Substitutions in a nanobody against a pentapeptide repeat protein

The target was a pentapeptide repeat-containing protein from Gammaproteobacteria, possibly a single domain of it. The binder was a 126-residue nanobody, numbered sequentially along its chain rather than by an antibody scheme.

Target: SDLAGGDFRGLDLRLLDAARVDFSDAYFRGADLRGVDLREARLEGASLAHAQISGTYFPLRLAPDEIRMSVNFGTRLRYLPEP

Starting binder: QVQLVESGGGLVQAGGSLRLSCAASGRPIRYLDTGWFRQAPGKEREIVGAILGGTSSTYYADSVRGRVTISRDYAQNTVYLQMNSLKPEDTAVYYCAAHDAGSYDYGSPDNGAQYWGQGTQVTVSS

Backbone model:
Amino acid sequence: SDLAGGDFRGLDLRLLDAARVDFSDAYFRGADLRGVDLREARLEGASLAHAQISGTYFPLRLAPDEIRMSVNFGTRLRYLPEP
Amino acid sequence: QVQLVESGGGLVQAGGSLRLSCAASGRPIRYLDTGWFRQAPGKEREIVGAILGGTSSTYYADSVRGRVTISRDYAQNTVYLQMNSLKPEDTAVYYCAAHDAGSYDYGSPDNGAQYWGQGTQVTVSS
Repeated sequence: SDLAGGDFRGLDLRLLDAARVDFSDAYFRGADLRGVDLREARLEGASLAHAQISGTYFPLRLAPDEIRMSVNFGTRLRYLPEP
Repeated sequence: QVQLVESGGGLVQAGGSLRLSCAASGRPIRYLDTGWFRQAPGKEREIVGAILGGTSSTYYADSVRGRVTISRDYAQNTVYLQMNSLKPEDTAVYYCAAHDAGSYDYGSPDNGAQYWGQGTQVTVSS
């Protein structure tokens, strides 16, 4: 699915099936993403400000520090360069 | 308990430089993730840049691309925002913000960060 730029702020997303969903530039401020598998989702430019992410699986191209920065300050997620 | 006080704002000509300071008290800055935000009149507050406590990883917004640098002085417990090549669109109130490093604080959706300073005005004239 294409949900780029989507507004998911404050939503309970724990039952979300995120396989192959495009969340580029999406807003997840305060969203509940606990346990969600985002490994096959696209998250470039998305913002995670204060999202609940315990047990959330993220794409391998997102470094842990990038995720932490986004959760703490709402920064847009940047992927590591492709090898 | 953690208090943040910004300083260094002022009036500057376009093309000029300023260094903003964020003096922290109550906790050593090595244990804080620190961010700089700004808000221009009639606009939403936006991130300018951030630095993580432990790893010193940085982020800078596209709007300030290549013109700002965040640095720290652990002895003075102060975080700096060096701004170069200033433009009139950089005119805003600049805020220092922080989180405890390594915290899993899932705070209120309305809070951008755990701790906020009062802000310092930067005005860039044409």

The site centred on a helical stretch of the target bearing D65, R68, M69, N72 and F73, with loops on either side. At the start, the binder's CDR1 met target R68, N72 and F73, CDR2 lay over target D65 and M69, and CDR3 reached the loop around target H50. All structures were models, and all effects on binding were predicted from those models rather than measured. Each mutant was made from and compared with the template, the best design up to that point.

Mutant 1. The variant with Y to L at position 59, A to G at 97 and G to N at 107 was predicted to bind far less avidly than the template. In the template, Y59 of CDR2 rested on target M69 and T75, while in CDR3 A97 grazed target F73 and G107 had no lasting contact. The mutant could not be placed reliably on the target. Losing the broad aromatic ring may have mattered, but the substitutions could not be separated.

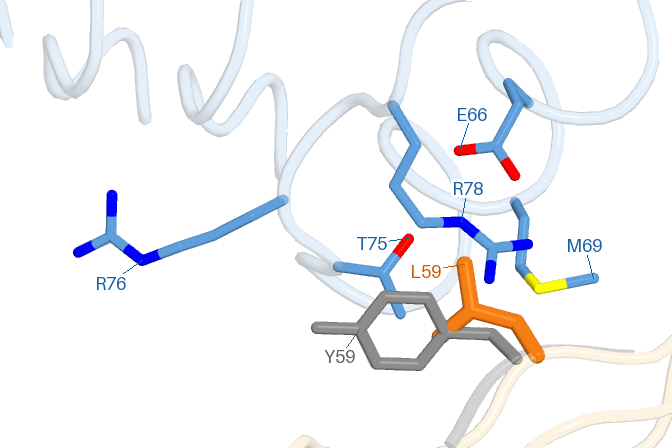
Y to L at position 59 with target E66, M69, T75, R76 and R78; in the close-ups the old side chain is gray, the new one orange and the target's residues blue. The close-ups each come from a single predicted structure, whose polar contacts are dashed; the text counts only contacts that most of the models share.

Mutant 2. D to E at position 33 with Y to R at 106 rendered the binder less potent in the prediction. In CDR1, E33 did what D33 had done, forming a salt bridge with target R68, hydrogen bonding to N72 and lying against F73. In CDR3, Y106 had packed against target A51 and Q52, whereas R106 found no stable partner. Binder Y104 gained contact with target R68. The lost aromatic packing seemed the likelier cost, though neither substitution was tested alone.

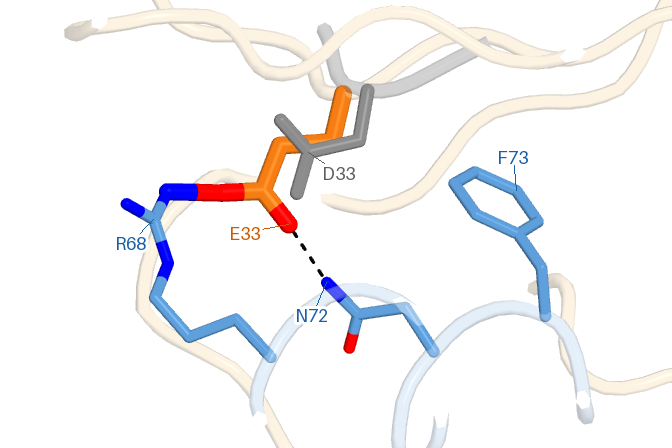
D to E at position 33, with target R68, N72 and F73.

Mutant 3. S to N at position 108 and P to A at 109, both in CDR3, yielded a binder predicted to be about equivalent to the template. S108 had brushed target H50, and N108 made no regular contact. The backbone hydrogen bond of residue 109 moved from target R29 to H50, so the loop appeared to trade one attachment for another.

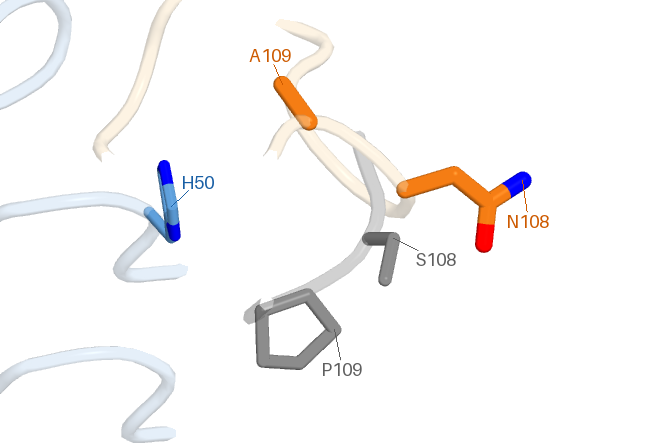
P to A at position 109 and S to N at 108 beside target H50, with the old binder laid onto the new pose.

Mutant 4. The variant with S to K at position 57 and T to Y at 58, in CDR2, was expected to bind more avidly than the template. S57 had hydrogen bonded to target D65. The longer K57 lay along target D65, E66 and M69 and formed a salt bridge with E66, although it came near the like charge of R78. Y58 kept the backbone hydrogen bond to target R78. Binder Y59 gained packing and a hydrogen bond to the backbone of target R76, while binder T55 let go of D65. A lysine suited this acidic patch and plausibly drove the gain, but Y58 may have contributed. This mutant became the template.

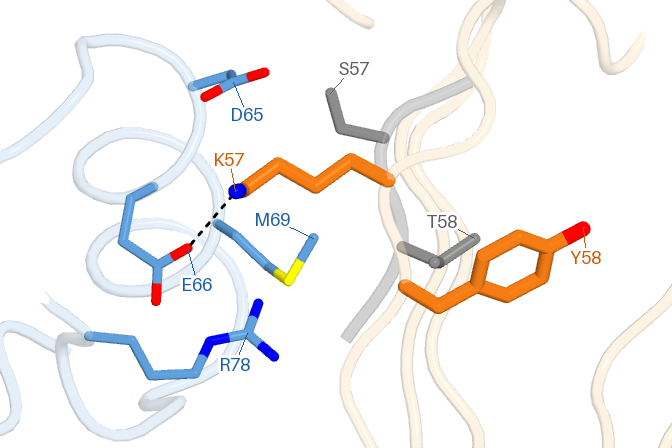
S to K at position 57 and T to Y at 58, with target D65, E66, M69 and R78.

Mutant 5. T to I at position 34, D to E at 100 and Q to E at 114 made the binder more potent by prediction. In CDR1, I34 only skimmed target F73, as T34 had. In CDR3, residue 100 remained without a stable contact, and E114 came marginally against target H50. These contacts did not explain the gain. Binder Y106, however, acquired a main-chain hydrogen bond with the backbone of target I53, suggesting that CDR3 had settled differently. All three substitutions were carried forward.

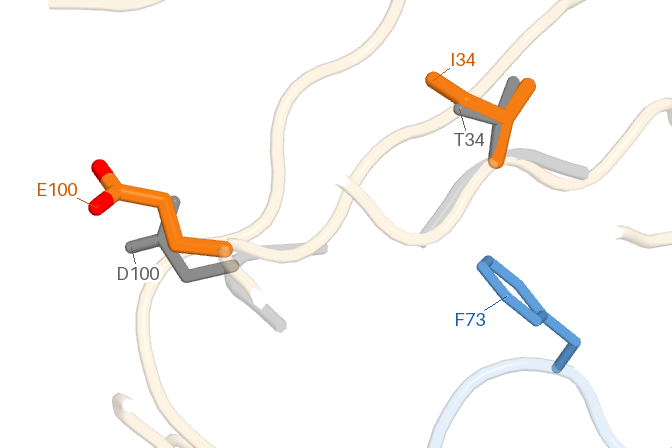
T to I at position 34 and D to E at 100, with target F73.

Mutant 6. G to M at position 35 with N to T at 111 yielded a far looser predicted binder. G35 of CDR1 had sat at the edge of target F73, and N111 of CDR3 had packed against target H50. No dependable binding mode emerged for the mutant. Methionine may have crowded the space beside F73, or the branched threonine may have disturbed the loop.

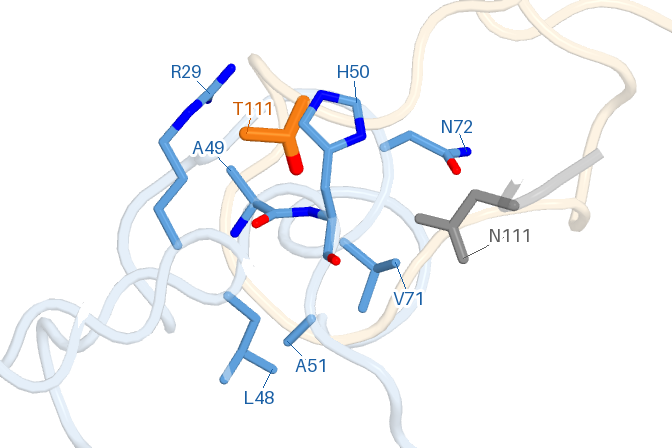
N to T at position 111, with the variant laid onto the earlier design's pose and target R29, L48, A49, H50, A51, V71 and N72 drawn.

Mutant 7. The variant with L to E at position 52 and A to S at 97 was predicted to bind much less avidly than the template. L52 of CDR2 had nestled against target D65, R68 and M69, and A97 had lightly touched target F73. The mutant's placement was too uncertain to read contacts from. A carboxylate next to target D65, in place of a nonpolar side chain, was a plausible cause, though S97 could not be excluded.

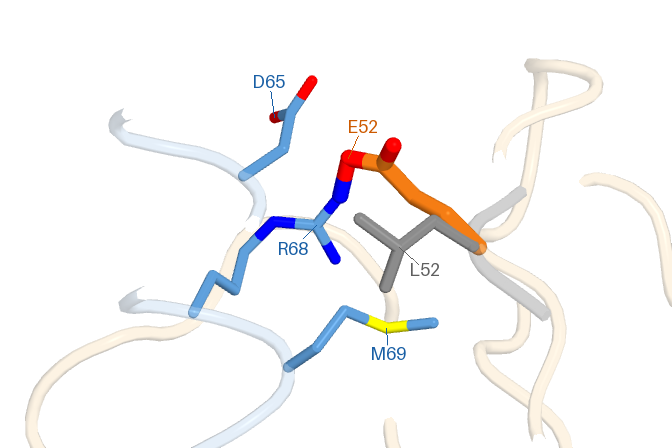
L to E at position 52, with target D65, R68 and M69.

Mutant 8. L to Q at position 52 with Y to F at 106 left the binder far less potent in the prediction. Again there was no reliable model of the complex. In the template, Y106 packed against target I53 and R68 and bonded to I53 through its backbone, which phenylalanine could in principle also do. Suspicion therefore fell more on the polar side chain at 52, although the missing hydroxyl at 106 was not tested separately.

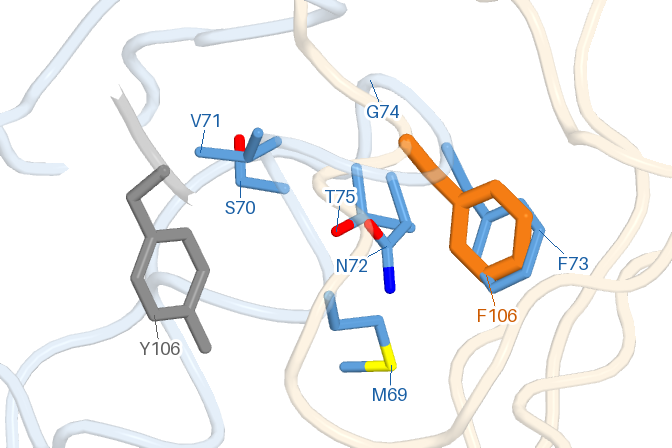
Y to F at position 106, with the variant laid onto the earlier design's pose and target M69 through T75 drawn.

Mutant 9. Y to T at position 104, in CDR3, yielded a tighter predicted binder. Y104 had leaned on target R68, whereas T104 hydrogen bonded to target N72. Binder N111 also gained a hydrogen bond to target H50. As the only substitution, it accounted for the gain, probably because a short side chain placed its hydroxyl within reach of the N72 amide and let the loop sit more snugly. This mutant became the template.

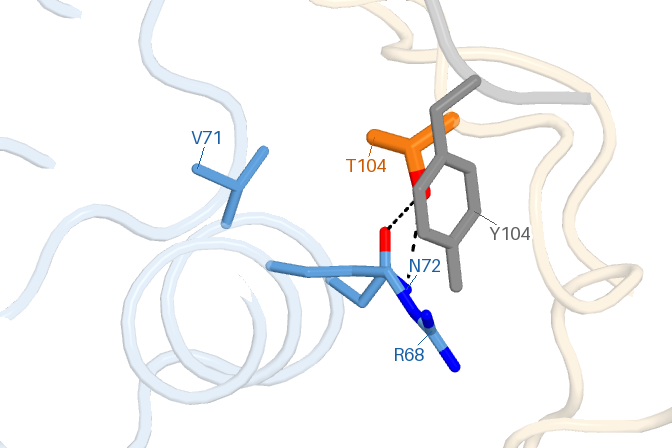
Y to T at position 104, with target R68, V71 and N72.

Mutant 10. The variant with D to H at position 33 was expected to bind far less avidly than the template. H33 packed against target R68 and F73 but lost the salt bridge to R68 and the hydrogen bond to N72. The binder shifted, and its K57 came away from target E66 and M69, breaking the salt bridge with E66. The carboxylate at 33 thus appeared to anchor the wider interface, consistent with E33 having preserved the local contacts earlier.

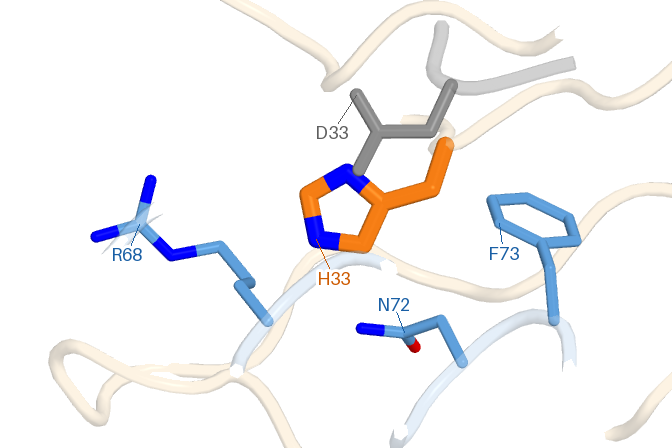
D to H at position 33, with target R68, N72 and F73.

Mutant 11. G to T at position 107 with G to D at 112, both in CDR3, rendered the binder much less potent by prediction. By this stage G107 made a backbone hydrogen bond to target S54, but T107 only brushed Q52 and S54. Unlike G112, D112 engaged the target, with a salt bridge to R29 and a hydrogen bond to H50. However, binder T104 lost target N72 and binder N111 lost target H50. The loop may have needed backbone angles that glycine adopts most easily, and the new salt bridge did not compensate.

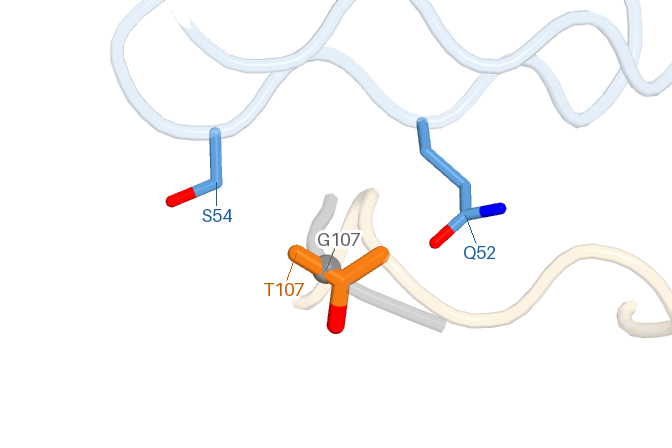
G to T at position 107, with target Q52 and S54.

Mutant 12. G to T at position 107, P to G at 109 and G to D at 112 yielded a looser predicted binder. T107 again lacked the bond to target S54, G109 gave up the proline's packing against target Q52, and D112 had no consistent partner. Binder T104 and N111 lost the same contacts as in mutant 11. The deficit was smaller this time, which the contacts did not explain; G109 may have restored some flexibility.

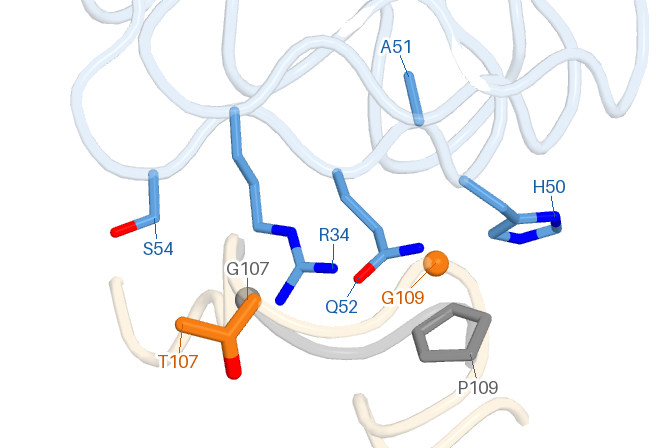
G to T at position 107 and P to G at 109, with target R34, H50, A51, Q52 and S54.

Mutant 13. The variant with L to M at position 52, Y to H at 106 and S to N at 108 was predicted to bind less avidly than the template. M52 kept target R68 and M69 but not D65. H106 lay against target R68, without the tyrosine's packing on I53 and V71 or its backbone bond to I53. Residue 108 traded a faint contact with target Q52 for one with S54. Binder T104 and N111 lost their hydrogen bonds to target N72 and H50, and binder P109 left Q52, suggesting a general loosening of CDR3.

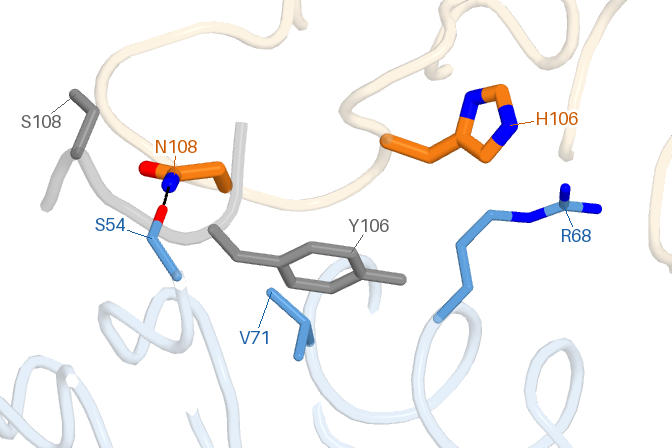
Y to H at position 106 and S to N at 108, with the old binder laid onto the new pose and target S54, R68 and V71 drawn.

Mutant 14. L to M at position 52, on its own, made the binder less potent in the prediction. M52 again reached target R68 and M69 but missed D65, and binder N111 stopped packing against target V71. Nonpolar character alone seemed insufficient, and the branched shape of leucine probably fitted this part of the helix better.

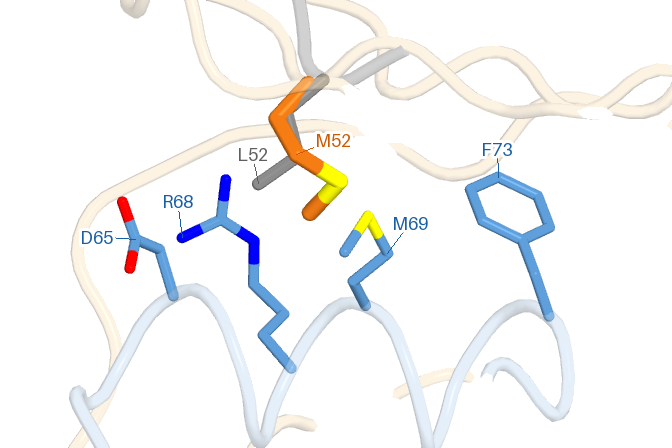
L to M at position 52, with target D65, R68, M69 and F73.

Mutant 15. L to M at position 52, G to T at 107 and G to D at 112 yielded a far looser predicted binder. M52 lacked the contact with target D65, and neither T107 nor D112 held the target steadily. Hydrogen bonds were lost from binder residue 107 to target S54, from T104 to target N72 and from Y106 to target I53, along with the packing of P109 on target Q52. As in mutant 11, replacing the glycines together appeared to unseat CDR3.

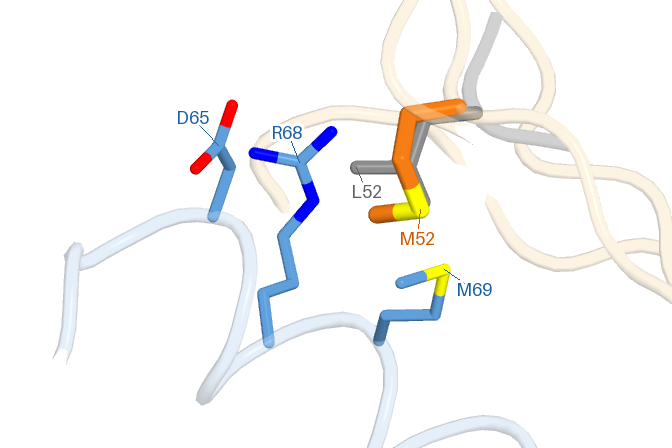
L to M at position 52, with target D65, R68 and M69.

Mutant 16. The variant with L to M at position 52 and S to N at 108 was expected to bind less avidly than the template. M52 once more missed target D65, and N108 skimmed target S54 instead of Q52. Binder Y106 moved onto target P64, losing V71 and the backbone bond to I53, and binder T104 lost target N72. Since M52 alone was already predicted to weaken binding, no clear cost could be assigned to N108.

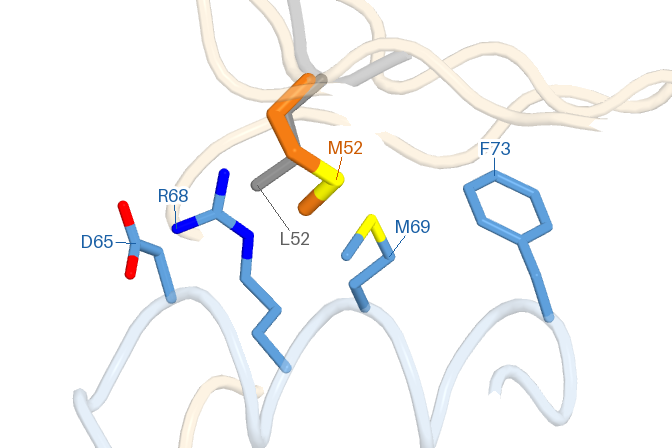
L to M at position 52, shown with target D65, R68, M69 and F73.

Mutant 17. T to L at position 104 with S to N at 108 rendered the binder less potent by prediction. L104 had no hydroxyl to offer target N72 and only grazed I53 and R68, while N108 lost the light contact with target Q52. Binder Y106 left target V71, and binder N111 left target H50. Together with mutant 9, this suggested that position 104 suited a small polar residue, although N108 may have shared the cost.

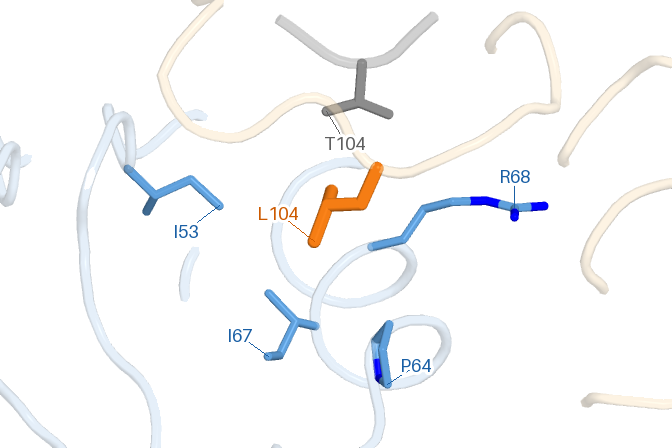
T to L at position 104, with the old binder laid onto the new pose and target I53, P64, I67 and R68 drawn.

The best design overall was mutant 9, which differed from the start by I34, K57, Y58, E100, T104 and E114. It was predicted to bind far more tightly than the starting binder, and its interface was modelled with confidence.

Final binder: QVQLVESGGGLVQAGGSLRLSCAASGRPIRYLDIGWFRQAPGKEREIVGAILGGTSKYYYADSVRGRVTISRDYAQNTVYLQMNSLKPEDTAVYYCAAHEAGSTDYGSPDNGAEYWGQGTQVTVSS

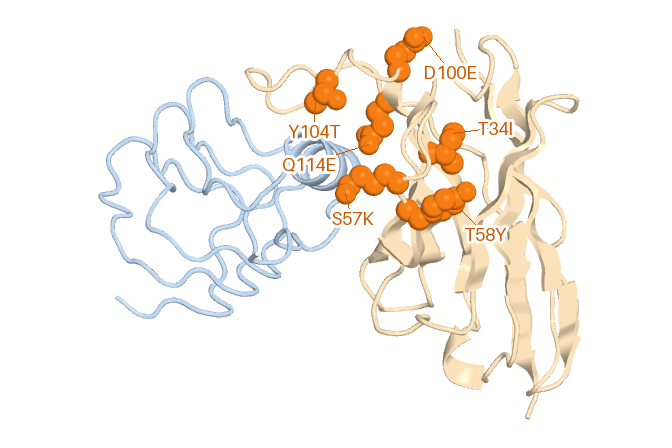
The whole final complex, with the target pale blue, the binder pale orange and the side chains that differ from the start as orange spheres.

The predictions favored a binder that gripped the target's helical stretch with matched charges and close nonpolar packing. They favored a carboxylate at binder position 33 for target R68 and N72, leucine at 52 against target D65, R68 and M69, and lysine at 57, introduced together with Y58, for salt bridges to target D65 and E66. Binder Y59 covered target M69, T75, R76 and R78, and binder F37, A50 and H99 surrounded target F73. In the framework, E44 paired with target R9 and I47 rested on target T75, though neither was varied.

In CDR3, the predictions favored a small hydroxyl-bearing residue at 104 for target N72, tyrosine at 106 against target I53 and V71, and asparagine at 111 for target H50, V71 and N72. They also favored keeping the glycines at 107, whose backbone bonded to target S54, and at 112. The clearest substitutions to avoid were histidine at 33 and methionine at 52, each tested alone. On evidence from combined substitutions only, the predictions also disfavored polar residues at 52, bulk at 35, and replacing the CDR3 glycines, even when that added a salt bridge.